A phenylalanine at the edge of a strand, exposed between two aspartates, marks the site studied here on the YbjN domain-containing protein from an Acidimicrobiaceae bacterium. The binder is an 87-residue helical minibinder. Structures and outcomes alike were computed, and nothing was measured.

Target sequence: MSNLFSVEKKVGKFLGGRWKASEGEEDHSWIVDYEGVDLYFRVREIEWFTDEWDSIVVVEISSIILFDAPCSDALFEHIARTNGDSLFGAIFATSSSWSERVGFCDVILNHRLMGNHLNPDELNLAIVAIGVVIDEFRKEYYESFGGIPVNDVDIFGDEDENES

Starting binder: MRRRRREDLSRGEWEDLLRLIVRFKKLQFLIWFAGIPLDELKDEVEEVFKAYDEGDLEGLVEAIKDFVEAYNEKHGSKIDFERLLRR

Computed backbone of the complex, before any changes:
């Protein structure tokens, strides 16, 4: 399917209805709050090949695990091991946004679905599965690697660290 | 480990500093996720992190405000700085 509008309308209706999504800062994006976990959605066209292939429409789902973790071999090894067991999404470290804070990485989960044949049940499953694992990963990665936790809740470590 | 000078900030001020930087980082992520280039705002972003690293709460608020104003001007957007502070 090369119809971006058709997929966007379908995703927007589903997320807005079932999941009460708010609109993101730009077109083709939405935010779902799954039990305190922000999930970011984007529908976009990507060109797979040259003129022999139609554009592919994908639904991208992303969430943030950790900000500004020290970039270390231990962090990268942990991510690789996590991905080996993952059923939904891929975790990666990227430089701390486009500003490039030297020596720090953001830890992000990203998942993609084909928009061309989008099944609402697949989208619903991905939301729930990702939302559940992000909460677990946020605790795990912060405890192991430090950085800046994503949650707005109290983060003073030596006094009340039990919740995120 | 995050290095802060607690004698320079109250606990409430330190919590506000952390909340502001997290909200700014989420905004950066949203913009990046939307595919919008922020190369022209590199200086504004650097000032945000400079204020954060120095523990300068008032400076951080102003740097984020400067970023939002510059971003809105360059991209024709209507990001509400006051709403960003509330969340």

The phenylalanine is target F67; its acidic neighbors are D68 and D106. In the starting model, binder helix 1 crossed this patch, with K25 against F67 and F29 and F33 over the strands around Y40. Helix 2 faced the loop containing W98 and R101. Each round was compared with the incumbent, the best design at that point.

### Round 1: E15D/K25L/F67R

On a quick pass, E15D/K25L/F67R seemed to hurt predicted binding badly, and the incumbent stayed. Binder K25, on helix 1, had lain on target F67 and formed salt bridges with D68 and D106. The variant gave no reliable pose, so its contacts are unknown. Leucine cannot pair with those acids, a plausible contributor, but the three substitutions were not separated.

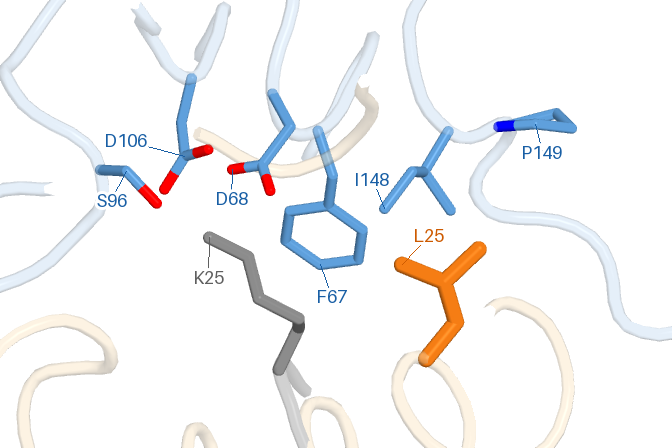
Close-up of K25L, laid onto the earlier design's pose, with the old side chain gray, the new one orange and target residues including F67, D68 and D106 blue. Here and below, any dashes link polar atoms that lie close in one sampled model; a bond that most other predictions lack is treated as absent in the text.

### Round 2: E15P/K25E/L30F

Once E15P/K25E/L30F was introduced, the predicted interaction weakened greatly, and the incumbent was kept. Binder E25 still touched target F67 but now placed a negative charge near D68 and D106. F30 reached more of the target than L30 had, adding G24, E26 and S29 to E25 and Y40, while W14 lost F156. Repulsion at position 25 probably contributed, though the proline in helix 1 may have too.

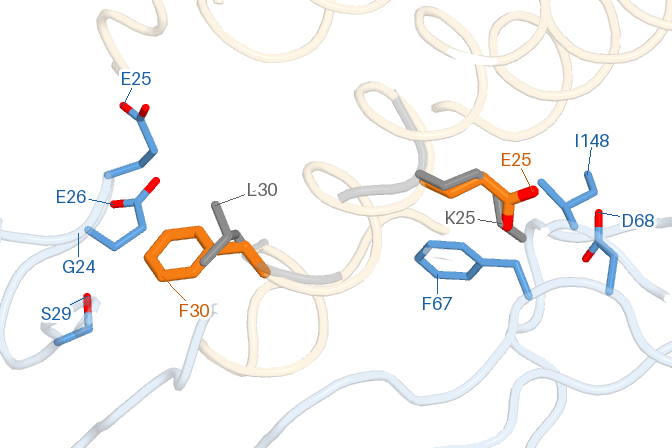
Close-up of L30F and K25E, with target residues including E25, E26, F67 and D68.

### Round 3: F29P

F29P was likely a severe setback by prediction, and the incumbent was unchanged. F29, in the middle of helix 1, had rested on target Y40, I64 and I108. With proline, no trustworthy pose was obtained. Proline removes the aromatic ring and is poorly tolerated within helices, so either effect could account for the result.

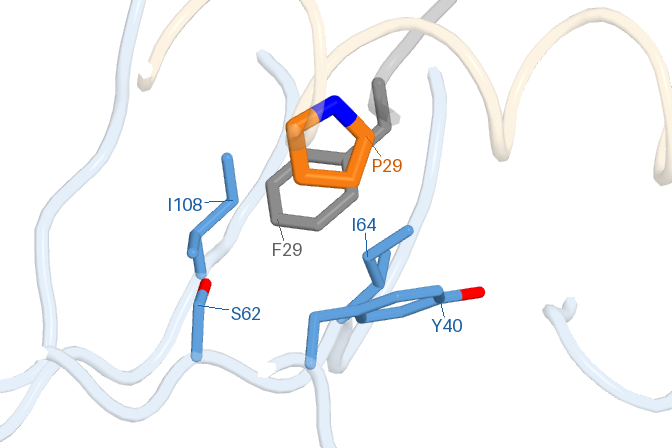
Close-up of F29P, with target residues Y40, S62, I64 and I108.

### Round 4: F33I/Y71F/R83N

The check on F33I/Y71F/R83N flagged predicted affinity as down, and the incumbent stayed. F33, on helix 1, had covered target Y40, F41, R42, E60 and S62; I33 kept only its backbone hydrogen bond to R42. F71, lacking tyrosine's hydroxyl, lost the hydrogen bond to E26, and N83 lost a marginal contact with E25. The smaller, non-aromatic side chain at 33 probably mattered, but its share is unresolved.

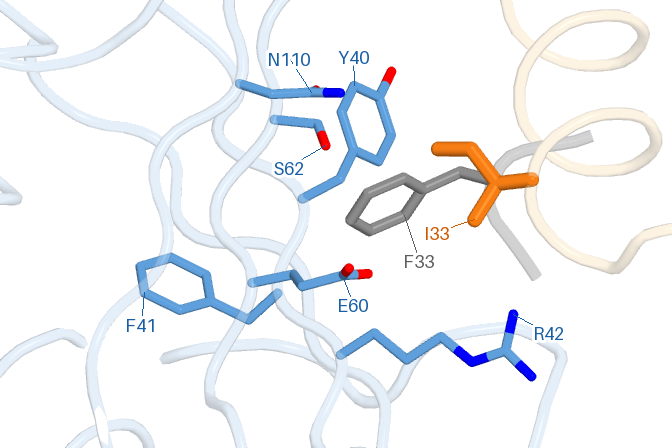
Close-up of F33I, with target residues including Y40, F41, R42 and E60.

### Round 5: K25H/G35L/F67H

A quick pass on K25H/G35L/F67H suggested a large loss of predicted binding, so the incumbent stood. K25 again gave up its place between target D68 and D106, and G35, in the loop after helix 1, had only grazed R42. No dependable pose emerged. Histidine is shorter than lysine and often uncharged, which may have weakened the pairing with the acids; the other two substitutions remain confounded.

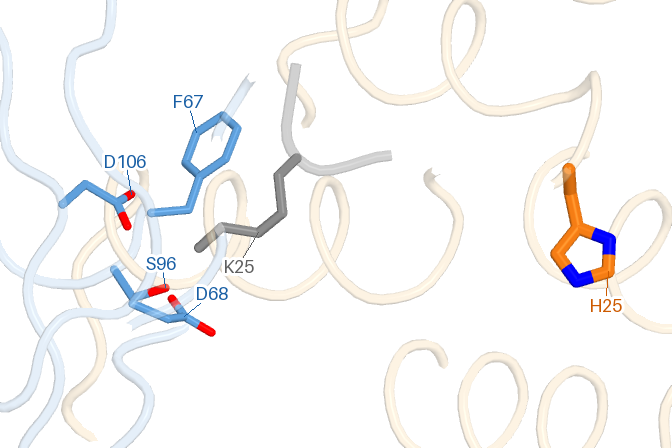
Close-up of K25H, laid onto the earlier design's pose, with target residues F67, D68, S96 and D106.

### Round 6: F29M

With F29M introduced, the interaction was predicted to weaken greatly, and the incumbent was retained. M29 still met target I64 and I108 but lost Y40. Nearby, binder W32 gained T94 and L30 lost E25. Methionine is hydrophobic but not aromatic, so the lost contact with Y40 is the likeliest explanation.

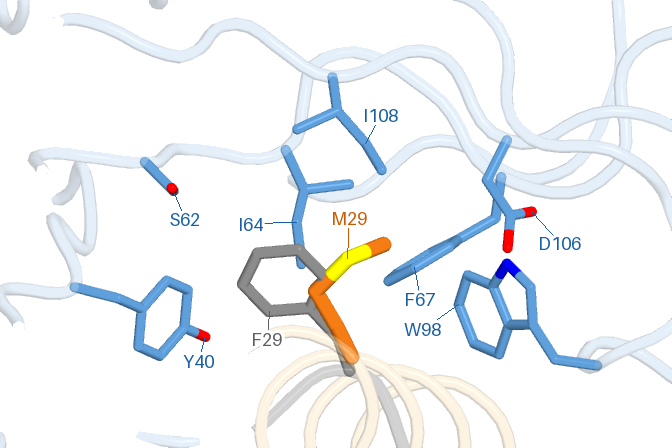
Close-up of F29M, with target residues including Y40, I64 and I108.

### Round 7: A34L

A34L was likely an improvement by prediction, and it became the new incumbent. Position 34 lies near the end of helix 1. Alanine had touched target E26 and made a backbone hydrogen bond to R42; leucine lay against both residues, although that hydrogen bond was no longer detected. Binder F49 gained S99, while Y71 lost its hydrogen bond to E26. The larger hydrophobic side chain probably filled space that alanine had left open.

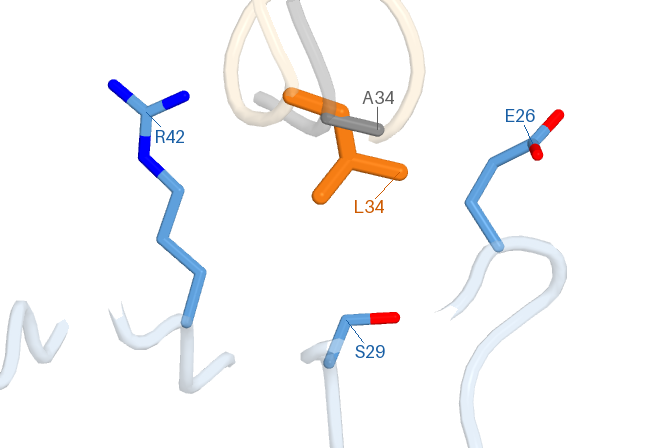
Close-up of A34L, with target residues E26, S29 and R42.

### Round 8: V22A/K26E/L34M

For V22A/K26E/L34M, the affinity flag was sharply down by prediction, and the incumbent with L34 stayed. V22 had touched target V150, and K26 had paired with D38 while covering F67. The variant had no reliable pose. Glutamate would place like charge near D38, a reasonable suspect, but the round cannot single it out.

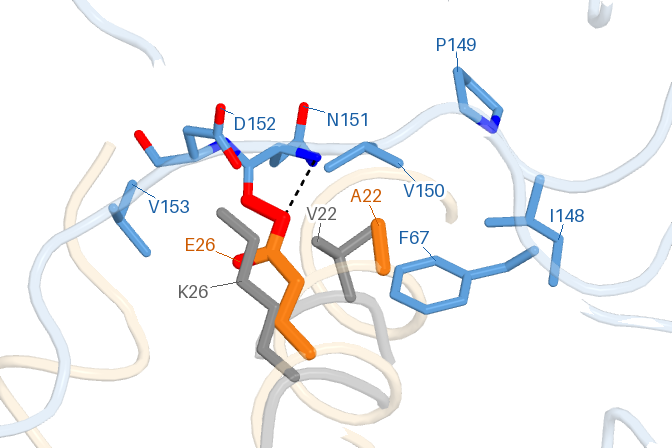
Close-up of K26E and V22A, with target residues including F67, V150 and D152.

### Round 9: L17E/Q28R/L34A

On a quick pass, L17E/Q28R/L34A seemed to hurt predicted binding, and the incumbent was kept. R28 stayed on target W98 and added a salt bridge with E100, while position 17 made no lasting contact before or after. A34 returned to E26 and the backbone hydrogen bond to R42, losing leucine's contact with R42. Binder V22 and V45 also lost V150 and S99. The smaller side chain at 34 is a likely contributor, and the new salt bridge evidently did not compensate.

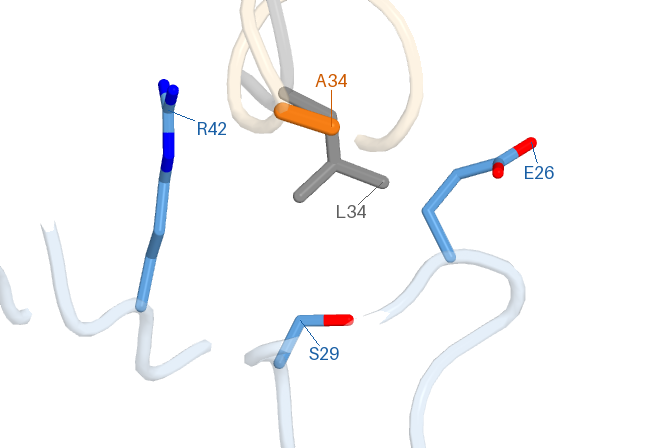
Close-up of L34A, with target residues E26, S29 and R42.

### Round 10: R19K/K26Q/F49M

Once R19K/K26Q/F49M was introduced, the predicted interaction weakened greatly, and the incumbent stayed. Q26 still covered target F67 but lost the salt bridge with D38. On helix 2, M49 kept R101 and lost S99; K19 lost a slight contact with D152. The whole pose also shifted. Loss of positive charge at 26 is one plausible cause among several.

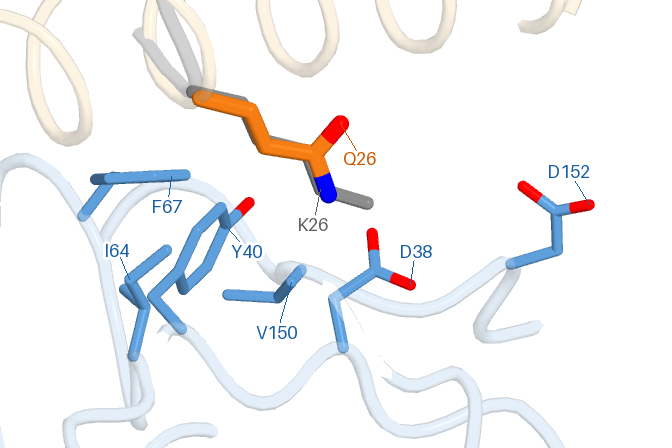
Close-up of K26Q, with target residues including D38, F67 and D152.

### Round 11: I79V

I79V was likely a wash by prediction, and the incumbent was not replaced. Position 79, in a loop near the C-terminus, touched target E25 with either side chain, and Y71 regained its hydrogen bond to E26. Valine is only slightly smaller and equally nonpolar, which fits the small effect.

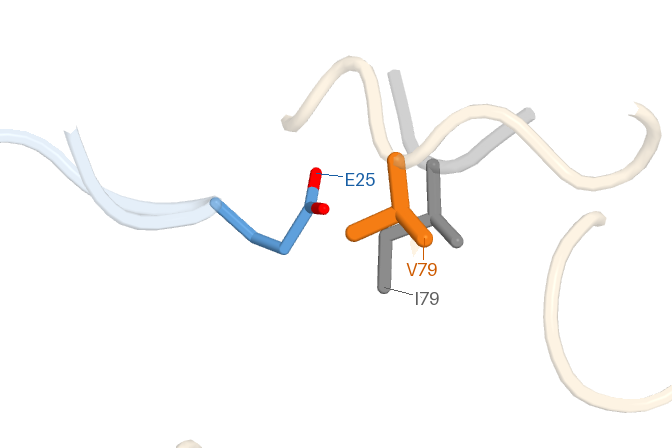
Close-up of I79V, with target residue E25.

### Round 12: K26Y/F33Y/R87Y

The check on K26Y/F33Y/R87Y flagged predicted affinity as steeply down, and the incumbent stayed. K26 had paired with target D38, and F33 had covered the Y40, F41 and R42 strand along with E60 and S62. No reliable pose was found. Tyrosine at 26 cannot supply lysine's positive charge, and at 33 it adds a polar hydroxyl to a buried-looking contact; neither effect was isolated.

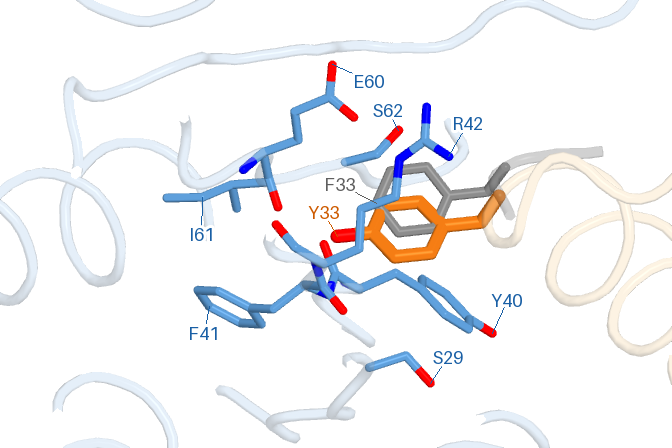
Close-up of F33Y, laid onto the earlier design's pose, with target residues including Y40, F41, R42 and E60.

### Round 13: K42E

A quick pass on K42E suggested it was neutral for predicted binding, and the incumbent stayed. K42, on helix 2, had made only marginal contact with target E100, and E42 made none. Binder Y52 gained R101, and Y71 regained its hydrogen bond to E26. With so little contact at stake, a small effect is unsurprising.

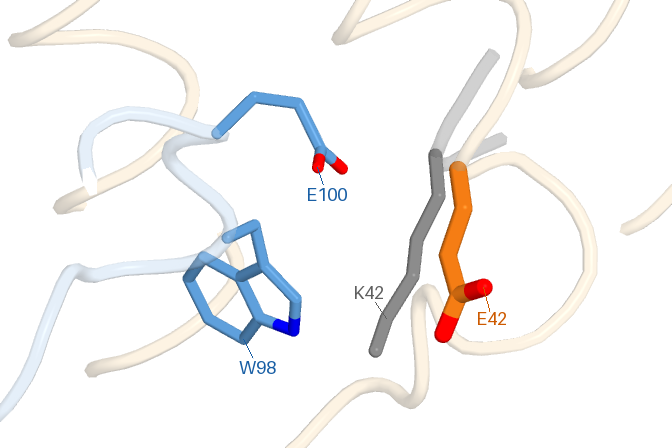
Close-up of K42E, with target residues W98 and E100.

### Round 14: E15R/K25R/Q28E

With E15R/K25R/Q28E introduced, the interaction was predicted to strengthen, and the variant became the new incumbent. R25 preserved lysine's contact with target F67 and its salt bridges with D68 and D106. E28 kept W98 and added a hydrogen bond to it, while R15 lost E15's contact with F156. Binder R19 gained a salt bridge with D152; V22 lost V150. Retained positive charge at 25 fits the acidic surroundings, but the gain belongs to the trio.

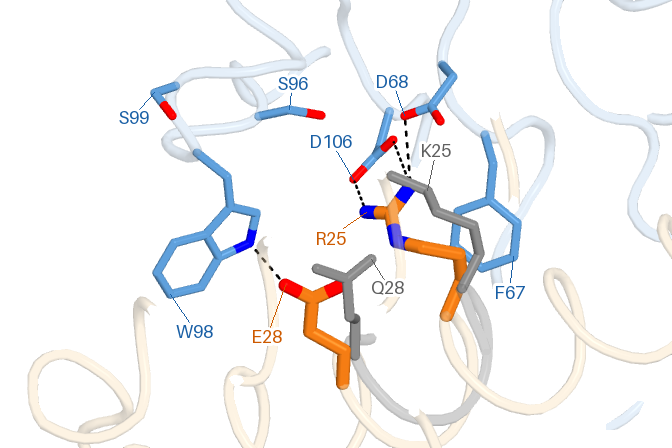
Close-up of K25R and Q28E, with target residues including F67, D68, W98 and D106.

### Round 15: I21Y/E46I/R87Q

I21Y/E46I/R87Q was likely an improvement by prediction, and it became the new incumbent. On helix 1, Y21 kept I21's contact with target I148 and added hydrogen bonds to D68 and R101. On helix 2, I46 removed a negative charge close to E100, leaving slight contact there. Q87 lost a marginal touch on S22. Tyrosine's mix of ring and hydroxyl suits this mixed surface, though E46I may have helped as well.

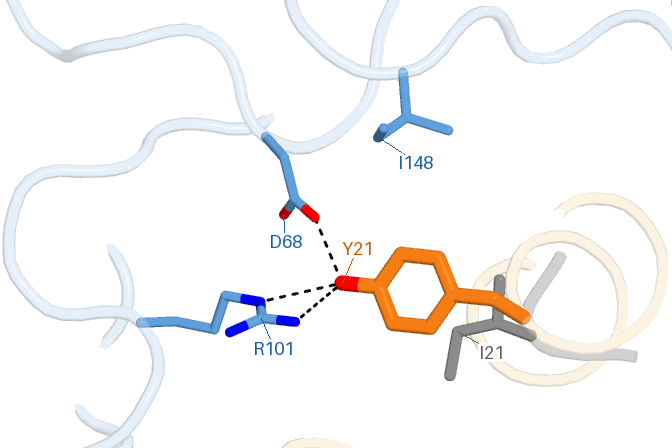
Close-up of I21Y, with target residues D68, R101 and I148.

### Round 16: R11F/V22F/I79A

For R11F/V22F/I79A, the affinity flag was sharply down by prediction, and the incumbent stayed. F22 reached target F67 and N151 as well as V150, but F11 lost F156 and E159, and A79 lost E25. The salt bridge from binder R19 to D152 also disappeared, while K26 gained one there. The contacts lost at 11 and 79 may have outweighed those gained at 22.

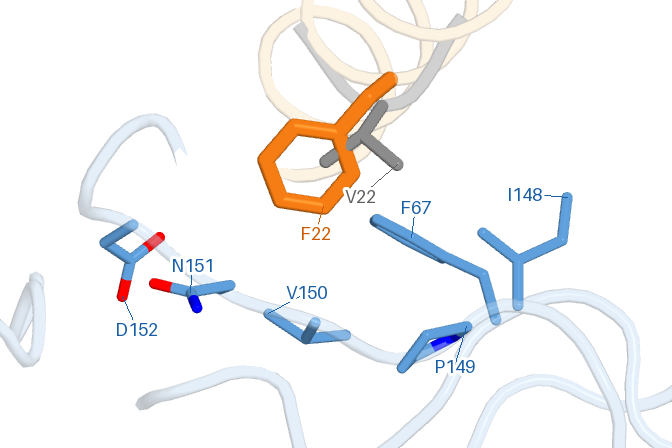
Close-up of V22F, with target residues including F67, V150 and D152.

### Round 17: K42E

K42E, now tried on the newer incumbent, seemed neutral for predicted binding, and the incumbent was unchanged. Both side chains lay against target W98, and binder L18 gained I148. The preserved contact is consistent with the flat result.

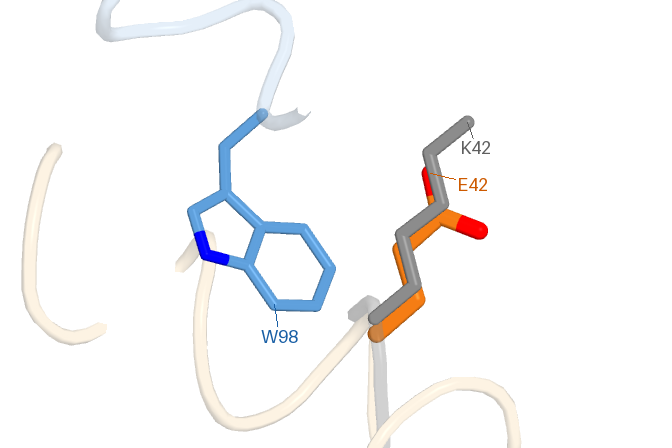
Close-up of K42E, with target residue W98.

### Final design

The overall best was the design from round 15, predicted to be far better than the start. It carried A34L, E15R/K25R/Q28E and I21Y/E46I/R87Q.

Final binder: MRRRRREDLSRGEWRDLLRLYVRFRKLEFLIWFLGIPLDELKDEVIEVFKAYDEGDLEGLVEAIKDFVEAYNEKHGSKIDFERLLRQ

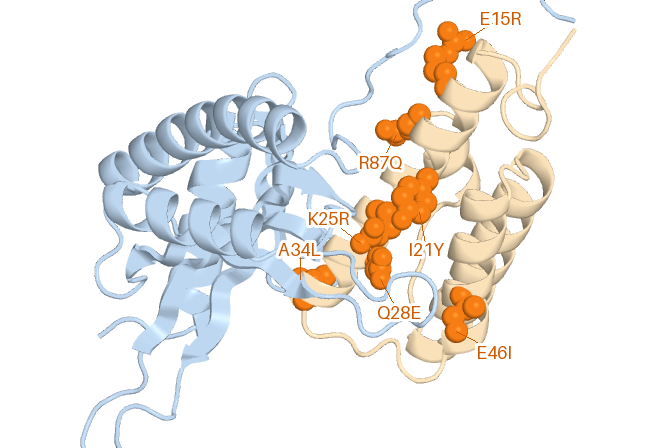
The whole final complex, with the target pale blue, the binder pale orange and the side chains that differ from the start shown as orange spheres.

### What this target wants from a binder

The predictions favor a helix whose center is aromatic and whose flanks are basic. Position 29 carries the clearest lesson: proline and methionine each failed alone, so phenylalanine against target Y40, I64 and I108 is worth keeping. Phenylalanine at 33 also looks valuable, although isoleucine and tyrosine were tried only in combinations.

Position 25 favors a long, positively charged side chain between target D68 and D106. Arginine was accepted there, while leucine, glutamate and histidine appeared only in losing combinations. Lysine at 26, facing D38, follows the same pattern against glutamate, glutamine and tyrosine. Acidic side chains are best kept away from these aspartates.

At 34, leucine beat alanine in a direct test, favoring a larger hydrophobic group beside E26 and R42. Tyrosine at 21 and glutamate at 28 suit their polar and aromatic neighbors, but both arrived in combinations, so their separate value is uncertain. Positions 42 and 79 tolerated K42E and I79V, leaving some freedom at the edge. Added contacts alone were a poor guide: several losing combinations had gained some.